# Substitutions in an antibody Fv against a polymorphic toxin type 24 protein

The target is a polymorphic toxin type 24 domain-containing protein from Actinomycetes.

Target sequence: MVARGTICRWQDGPKNGTLYKTDPETGKVTNYTTYDSDGRALKHVDLEGSPHGGVETPHVVEYARNENPKTGQVFVRPSRSVRAAFPWEIP

Starting Fv: VH: QVQLVQSGAEVKKPGASVKVSCKASGYTFTSSQINWMRQAPGQGLEWMGWISPFFLVTTYADKFQGRVTFTLDTSISTAYMELSRLRSDDTAVYYCARFNKEPPPHYEVDIWGQGTLVTVSS VL: DVVMTQSPLSLPVTLGQPASISCRSSQSLLYDDGRNILHWYLQKPGQSPQLLIYEASNRFSGVPDRFSGSGSGTDFTLKISRVEAEDVGVYYCMQTLPIRFTFGQGTKLEIK

Predicted complex (target, then binder):
């Protein structure tokens, strides 16, 4: 699992899991995404790389939950704002 | 018991580099970040940055960016801080300290090394 | 970075009297789980700093109950109900909420 793209690419992943990505040249982990019990993204943490929204790495994009009230289907989308990571979010 | 034991005092000339070691014992080394602080004579505490042990992520205070490097050697549970292009105003006691992430969750720096005096004089 | 401002910077106290130290942050230290990520340290003369209070109000192991912390958001207070000779030193507040940690300037407590 390689390369970062738009935050939207991380919407789906392993149920109750964490997906991490490495720099193919160094093997160093550069980001990770956590997922809920349905495999929907909870947050995306960039450990290194370019600033996003004026926020230096390590930084976090959280995913908002929206539910279709008629079908009960849940979908996620990235938060509009990026925040600095908390210390406990950096393995 | 949890301990952080630092290397001994150093005397350096301006323009040189210094590398301070911090050996951890009594806890799982990879469970906690190591922070570095310094304290110039008669002055307050100043945070220099930290290194996270699992993915080796570093964050440096802006003041030290480009001059400081943190590294770890997990095989001997030791952290290192190297400060380059030393100036006389880098004379200080340098501390390592742990930010404990062992369960239950902790949000504080709890255990400090004994400090290492680095004197920079011409 | 979050600026931490302590007052007073110098605090002479008569033995047995109470002492109070204020710490203000330039942004809220209240985390989403209701915790305030603000800590207090004492550095006794010639020693490394030692943790007294974590998360605004919790005494660290071995800390006497004459020490108490309070506050939320941006305003925090450390109180000593009756100052003893062993309480001499410099007190620092520290925040560890955002990635970049910061200290207050320190408050030097001494017996007058």
């Amino acid at each position: 699992m390689v390369a970062r793209g738009t935050i939207c690419r991380w919407q789906d992943g392993p149920k109750n899991g964490t997906l991490y990505k490495t720099d193919p040249e160094t093997g160093k982990v550069t980001n990770y995404t956590t997922y809920d019990s349905d495999g929907r993204a909870l947050k995306h943490v960039d450990l290194e790389g370019s600033p996003h929204g004026g926020v230096e790495t390590p930084h976090v994009v959280e995913y908002a939950r929206n539910e279709n009230p008629k079908t009960g289907q849940v979908f996620v989308r990235p938060s509009r704002s990026v925040r600095a990571a908390f210390p406990w979010e950096i393995p | 018991q949890v301990q952080l034991v630092q290397s001994g005092a150093e005397v350096k000339k301006p323009g040189a580099s210094v590398k301070v070691s911090c050996k951890a014992s009594g806890y799982t080394f990879t469970s906690s970040q190591i922070n570095w602080m310094r304290q110039a004579p008669g002055q307050g505490l100043e945070w220099m940055g930290w290194i996270s042990p699992f993915f080796l992520v570093t964050t440096y205070a802006d003041k030290f960016q480009g001059r400081v490097t943190f590294t770890l050697d997990t095989s001997i549970s030791t952290a290192y801080m190297e400060l380059s292009r030393l100036r006389s105003d880098d004379t200080a006691v340098y501390y390592c300290a742990r930010f404990n992430k062992e369960p239950p969750p902790h949000y504080e720096v709890d255990i400090w090394g004994q400090g290492t005096l680095v004197t920079v004089s011409s | 970075d979050v600026v931490m401002t302590q007052s007073p910077l110098s605090l002479p106290v008569t033995l047995g009297q109470p002492a109070s130290i204020s710490c203000r942050s330039s942004q809220s230290l209240l985390y989403d789980d209701g915790r305030n990520i603000l800590h207090w340290y004492l550095q006794k003369p010639g020693q490394s700093p030692q943790l007294l209070i974590y998360e605004a109000s919790n005494r660290f192991s071995g800390v006497p109950d004459r020490f108490s912390g309070s506050g939320s958001g941006t305003d925090f207070t450390l109180k000593i109900s009756r100052v003893e000779a062993e309480d001499v030193g410099v007190y620092y507040c520290m925040q560890t909420l955002p990635i970049r940690f910061t200290f207050g300037q320190g408050t030097k407590l001494e017996i007058k």

All structures and effects described here are computed, by modelling each complex and assessing its interface, and none is measured.

## 1. L:L97→E

The first mutant places glutamate at L:L97, in CDR-L3. (H: and L: mark the heavy and light chains, target residues have no prefix, and each chain is numbered sequentially.) The original leucine rests against F86 and W88 of the target.

The substitution is predicted to be deleterious, so the starting Fv remains the running best. The mutant cannot be placed reliably on the target. A likely reason is that glutamate brings a charge against two aromatic rings while removing nonpolar surface.

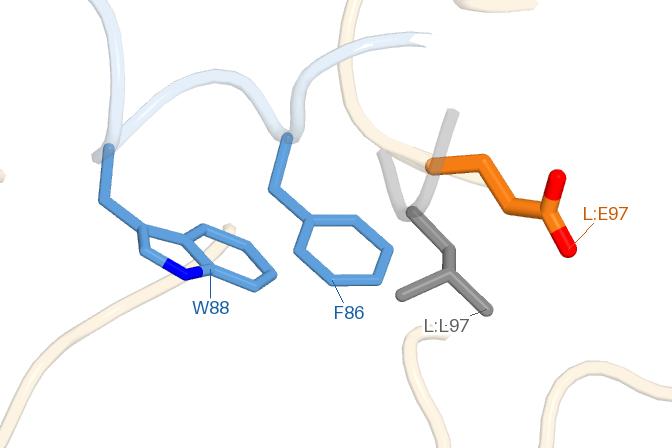
L:L97→E beside F86 and W88, with the mutant laid onto the earlier pose, the old side chain gray, the new one orange and target residues blue. The close-ups each come from a single predicted structure, whose polar contacts are dashed; the discussion ignores those that don't recur across predictions.

## 2. L:I99→Y

Two residues along the same loop, L:I99 touches I90. Replacing it with tyrosine is predicted to diminish binding, and the modelled arrangement becomes uncertain. The long, rigid ring probably needs more room than this site provides.

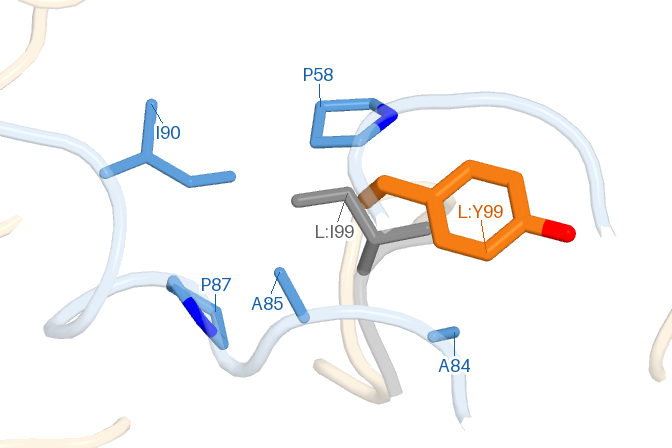
L:I99→Y with target residues P58, A84, A85, P87 and I90.

## 3. L:T96→Y

Here tyrosine replaces L:T96, which only grazes P87 and W88. The change is predicted to be neutral and is not carried forward. The ring makes fuller contact with both residues, but neighboring L:L97 loses its contact with W88, so the gain and loss may cancel.

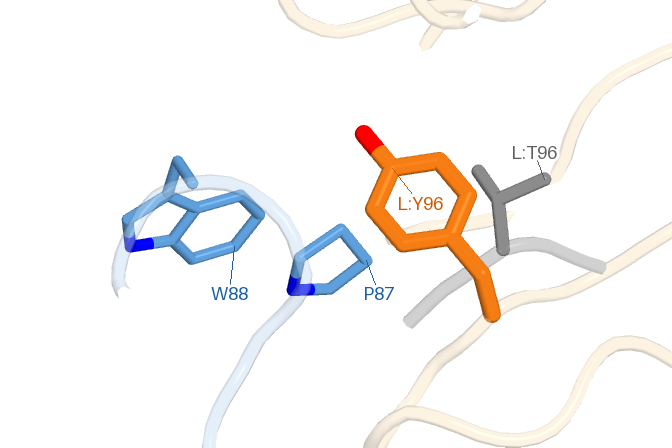
L:T96→Y beside target residues P87 and W88.

## 4. H:Y107→I

In CDR-H3, H:Y107 lies against W88. Isoleucine in its place is predicted to be tolerated, leaving the running best unchanged. It still meets W88, and H:K101 gains a contact with the same tryptophan. An aromatic ring appears unnecessary at this position.

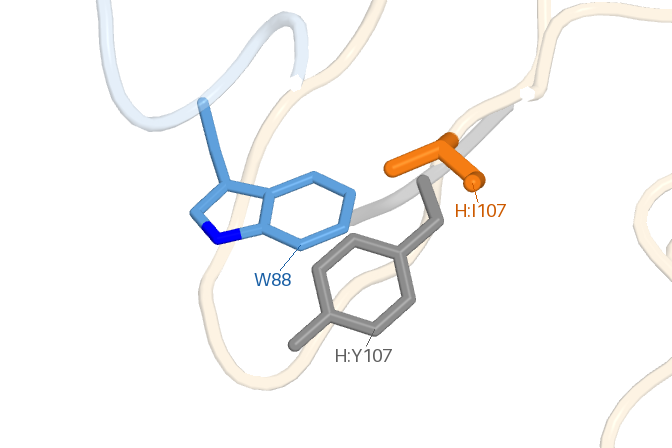
H:Y107→I beside target residue W88.

## 5. H:F55→I

This mutant puts isoleucine at H:F55, a CDR-H2 residue that contacts V29 and the target's C-terminal P91. The substitution is predicted to be harmless, but offers no advantage and is not kept. Isoleucine retains both partners and adds L47, while H:K101 and L:I37 pick up contacts with W88. Either hydrophobic shape seems able to cover this nonpolar patch.

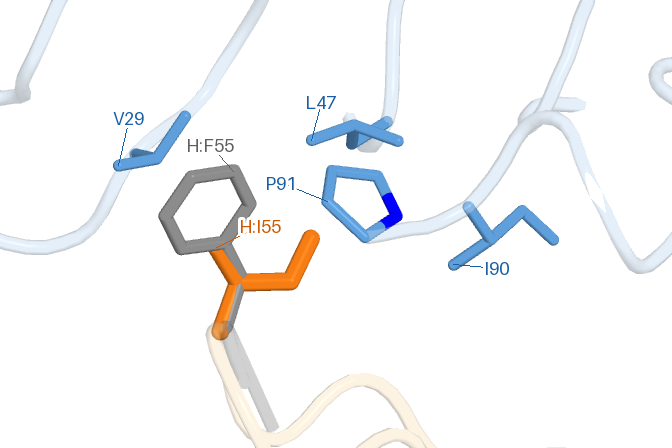
H:F55→I among target residues V29, L47, I90 and P91.

## 6. L:I99→W

L:I99, the isoleucine next to I90, now becomes tryptophan. This is predicted to be severely damaging, and no dependable model of the complex emerges. Tryptophan is larger than the tyrosine of mutant 2 and fares worse, a trend that suggests limited space.

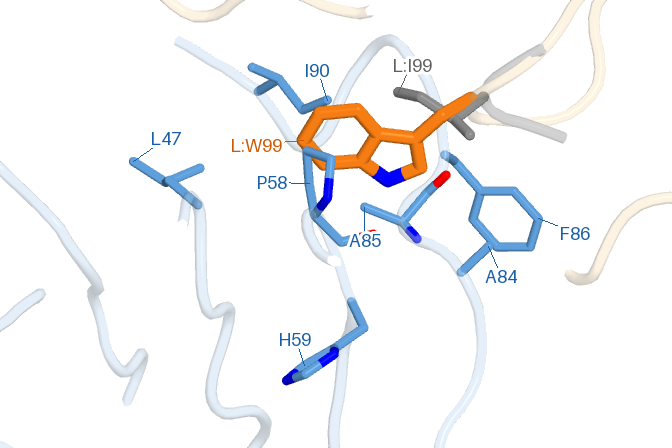
L:I99→W laid onto the earlier pose, with target residues including P58, A85, F86 and I90.

## 7. H:Q33→R

H:Q33 in CDR-H1 forms hydrogen bonds to the backbone of P87 and I90. Arginine here is disfavored by the calculation, which leaves the placement of the Fv in doubt. Backbone hydrogen bonds demand particular distances and angles, and the longer, charged side chain probably cannot reproduce those of glutamine.

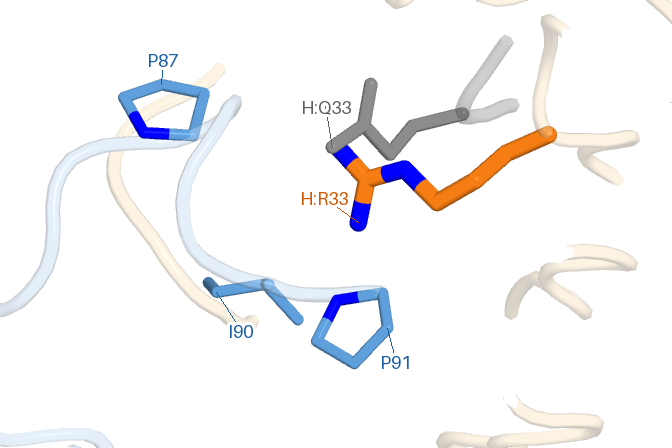
H:Q33→R with target residues P87, I90 and P91.

## 8. H:S52→R

Arginine next replaces H:S52, whose hydroxyl bonds to the backbone of I90 and P91. The substitution is predicted to diminish binding sharply. There is no trustworthy structure from which to read new contacts, but serine sits close to the target's main chain, where arginine is unlikely to fit.

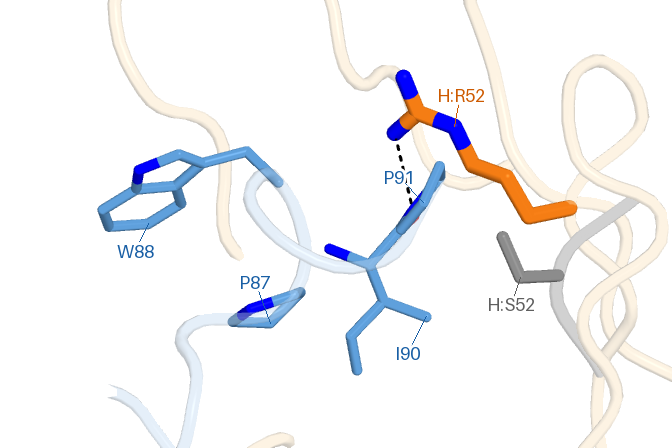
H:S52→R with target residues P87, W88, I90 and P91.

## 9. H:S52→D

The same serine, with its hydrogen bonds to I90 and P91, is changed to aspartate. This is predicted to be strongly deleterious, and the geometry of the complex is again unresolved. Although short, ionized aspartate cannot donate a side-chain hydrogen bond, and it may be repelled by oxygens at the target's C terminus. Together, the two mutants suggest a need for a small, uncharged residue.

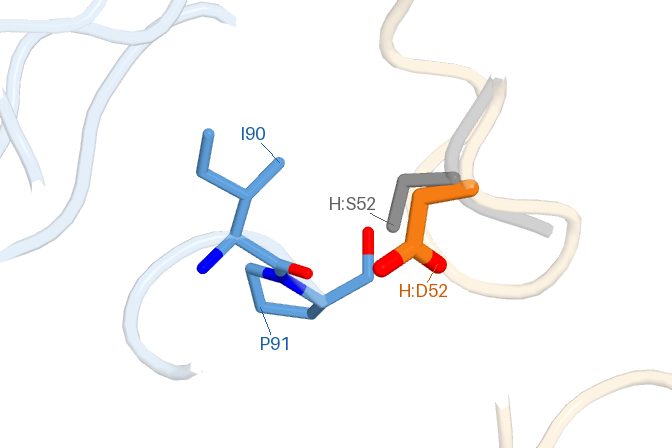
H:S52→D laid onto the earlier pose, beside target residues I90 and P91.

## 10. H:F99→G

The ring of H:F99 in CDR-H3 presses against P87 and W88, and glycine removes this side chain altogether. The calculation strongly disfavors the mutant and finds no convincing way to seat it. Lost hydrophobic contact is the likely cause, perhaps compounded by a more flexible loop.

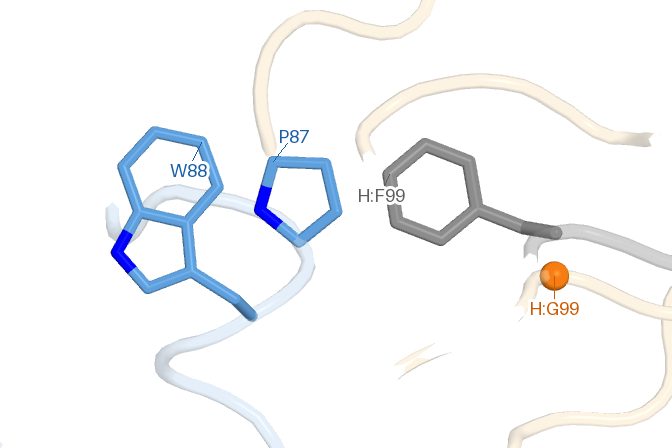
H:F99→G beside target residues P87 and W88.

## 11. H:F99→P

Proline now takes the place of H:F99 opposite P87 and W88. It is predicted to be highly damaging, with no reliable bound structure. Proline is nonpolar but lacks the reach of phenylalanine, and it constrains the backbone. Since both a flexible and a rigid replacement fare badly, the missing aromatic side chain is the simplest shared explanation.

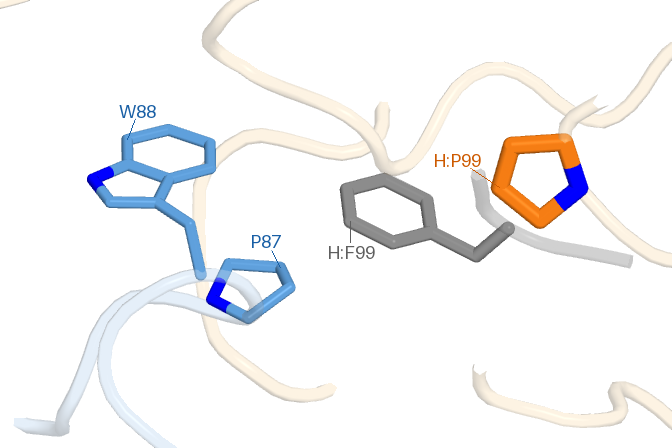
H:F99→P laid onto the earlier pose, beside target residues P87 and W88.

## 12. H:Y107→R

H:Y107, which leans on W88, is replaced by arginine. The substitution is predicted to be beneficial, and this mutant becomes the running best.

Arginine keeps the contact with W88. Elsewhere, H:F55 gains a contact with Y32 and a backbone-to-backbone hydrogen bond with P91, while H:S52 loses its bond to I90. A positive guanidinium group can interact favorably with a tryptophan ring, but the gain could also arise from the adjustments in CDR-H2.

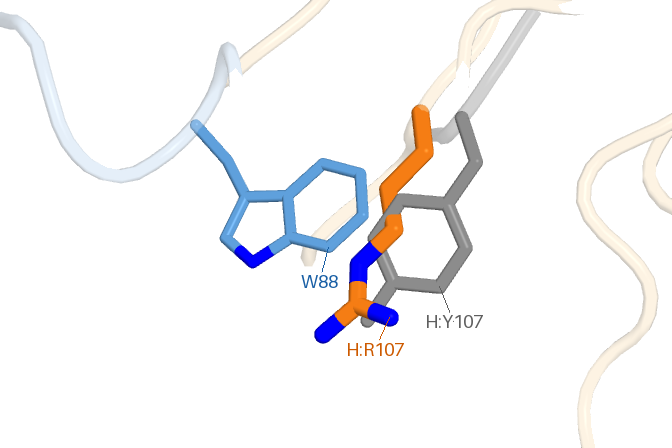
H:Y107→R beside target residue W88.

## 13. L:P98→H

With H:R107 in place, histidine is substituted for L:P98, which only brushes P87. This is predicted to boost binding and is carried into the running best.

Histidine itself makes just as little contact. H:S52 regains its hydrogen bond to the I90 backbone but loses its packing against that residue, and H:F55 parts from Y32 and L47. These contacts do not explain the gain, although replacing proline may let CDR-L3 settle differently.

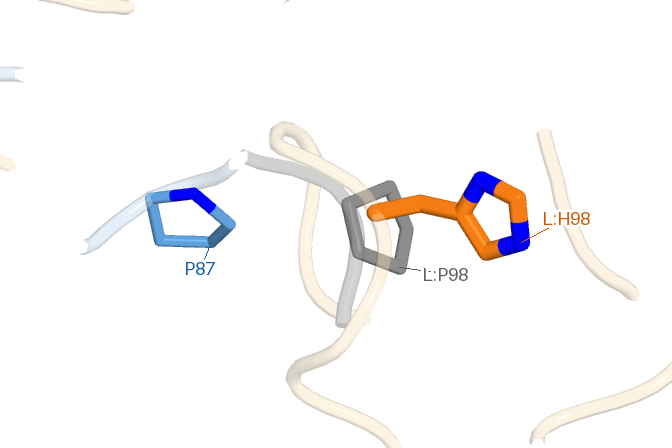
L:P98→H near target residue P87.

## 14. L:Y31→F

In the running best, L:Y31 of CDR-L1 sits against F86 and W88. Phenylalanine, which lacks only the hydroxyl, is predicted to be neutral, and tyrosine is retained. Both ring contacts persist, though L:I37 loses touch with W88. The ring therefore seems to supply most of what this position contributes.

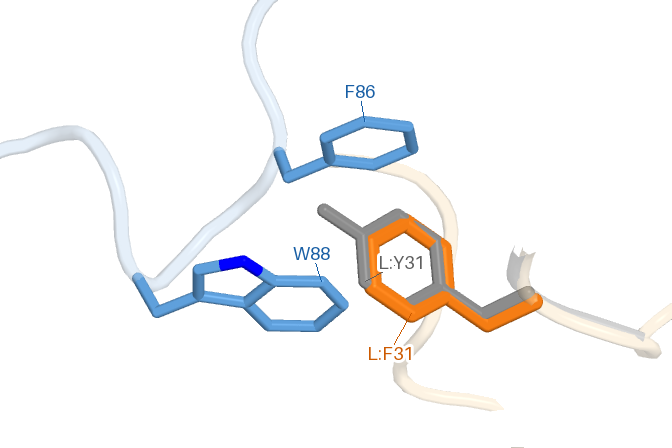
L:Y31→F beside target residues F86 and W88.

## 15. H:V57→Y

Tyrosine replaces H:V57, a CDR-H2 residue in contact with L47 and I90. The change is predicted to be advantageous and joins H:R107 and L:H98 in the running best.

The ring keeps both partners and extends to P58. New contacts also form between H:W50 and P87, H:P53 and P91, and H:F55 and Y32, although H:S52 loses its hydrogen bond to I90. The larger side chain probably covers nonpolar surface that valine cannot reach.

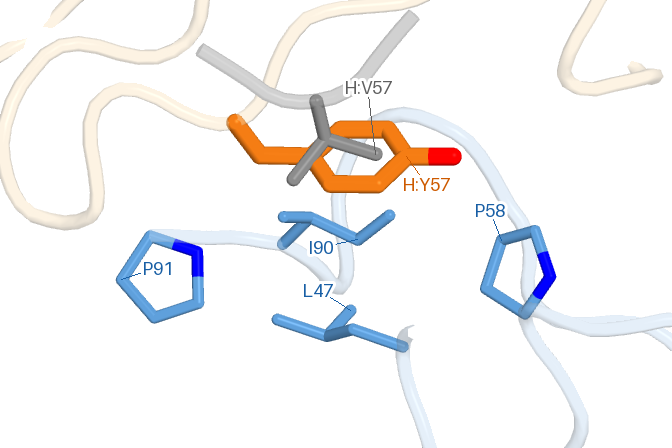
H:V57→Y among target residues L47, P58, I90 and P91.

## 16. L:H98→V

L:H98, still at the fringe of P87, is changed to valine. The substitution is predicted to be very harmful, so histidine stays.

Valine also scarcely meets P87. L:I99 gains a contact with that proline, but H:Q33 loses its hydrogen bond to it, and the contacts of H:P53 with P91 and H:F55 with Y32 disappear. The effect is probably indirect: proline and β-branched valine both restrict the backbone more than histidine does, which could alter how the Fv sits.

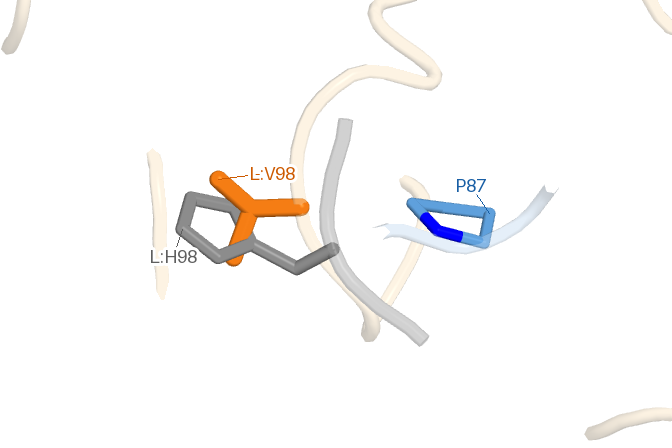
L:H98→V near target residue P87.

## 17. H:R107→Y

This mutant returns H:R107, which contacts W88, to the original tyrosine. The reversal is predicted to be tolerated, and the running best keeps arginine. Tyrosine meets W88 as before. The advantage of arginine in mutant 12 thus seems to depend on context, since it is no longer evident with L:H98 and H:Y57 present.

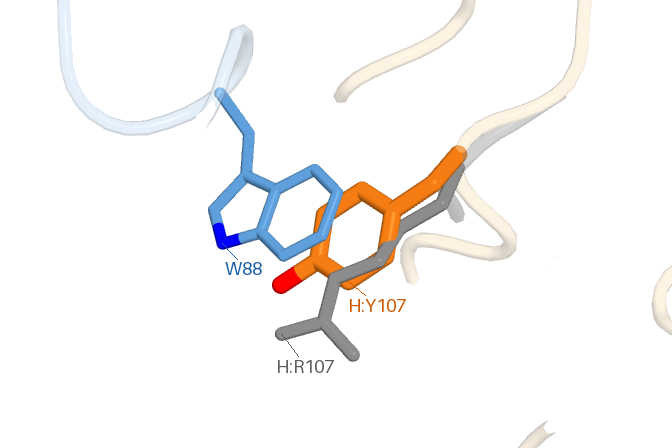
H:R107→Y beside target residue W88.

## 18. H:Q33→W

Tryptophan replaces H:Q33, the glutamine bonded to the backbone of P87 and I90. The mutant is strongly disfavored by the calculation and is set aside.

The indole lies against both residues but makes neither hydrogen bond. H:Y57 gains a contact with K28 and a bond to the V29 backbone, and H:K101 bonds to the P87 backbone. Meanwhile H:W50 loses P87, and both H:P53 and H:F54 lose P91. As with arginine, a larger residue appears to disrupt a precise polar fit, and the new contacts do not compensate.

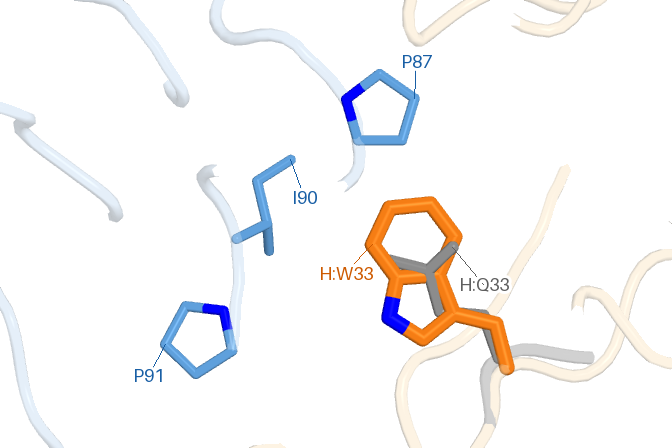
H:Q33→W beside target residues P87, I90 and P91, with the old binder laid onto the new pose.

## The best design

The best design overall is mutant 15, H:V57→Y + H:Y107→R + L:P98→H. It is predicted to bind far better than the starting Fv, and its interface is modelled with confidence.

Final Fv: VH: QVQLVQSGAEVKKPGASVKVSCKASGYTFTSSQINWMRQAPGQGLEWMGWISPFFLYTTYADKFQGRVTFTLDTSISTAYMELSRLRSDDTAVYYCARFNKEPPPHREVDIWGQGTLVTVSS VL: DVVMTQSPLSLPVTLGQPASISCRSSQSLLYDDGRNILHWYLQKPGQSPQLLIYEASNRFSGVPDRFSGSGSGTDFTLKISRVEAEDVGVYYCMQTLHIRFTFGQGTKLEIK

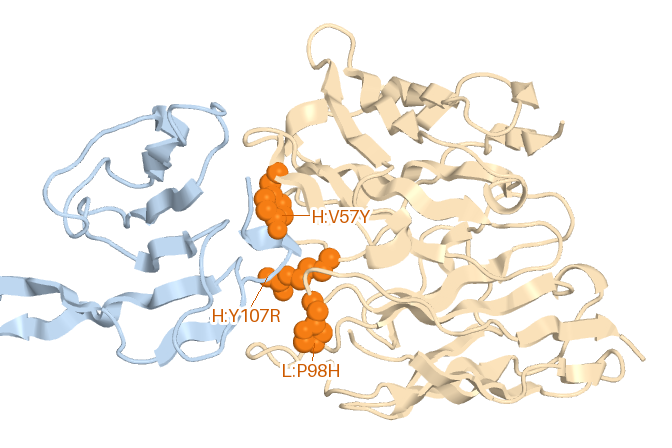
The whole final complex, with the target pale blue, the binder pale orange and the side chains of H:Y57, H:R107 and L:H98 as orange spheres.

## What this target wants from a binder

The predictions favor a binder that surrounds the target's C-terminal stretch, F86 to P91, with nonpolar side chains while hydrogen bonding to its backbone. H:Q33, H:S52 and H:K101 supply side-chain bonds. Glutamine at H:33 and serine at H:52 are preferred to the bulkier or charged replacements tried.

Around F86, P87 and W88, the calculation favors a large hydrophobic side chain at H:99 and leucine over glutamate at L:97. Either tyrosine or phenylalanine serves at L:31. H:107 accepts tyrosine, isoleucine or arginine, with arginine ahead in only one background. H:W50, H:F54 and L:F101 add aromatic contacts along the stretch, though they, like H:K101, are untested.

On the adjoining surface, the predictions favor tyrosine at H:57, reaching L47, P58 and I90, and accept either phenylalanine or isoleucine at H:55, against V29 and P91. Histidine is preferred at L:98 despite its slight contact, so residues that may shape a loop deserve attention too.

The changes to avoid, by these predictions, are large aromatics at L:99, negative charge at L:97, valine at L:98, loss of the ring at H:99, and added bulk or charge where H:Q33 and H:S52 meet the target's backbone.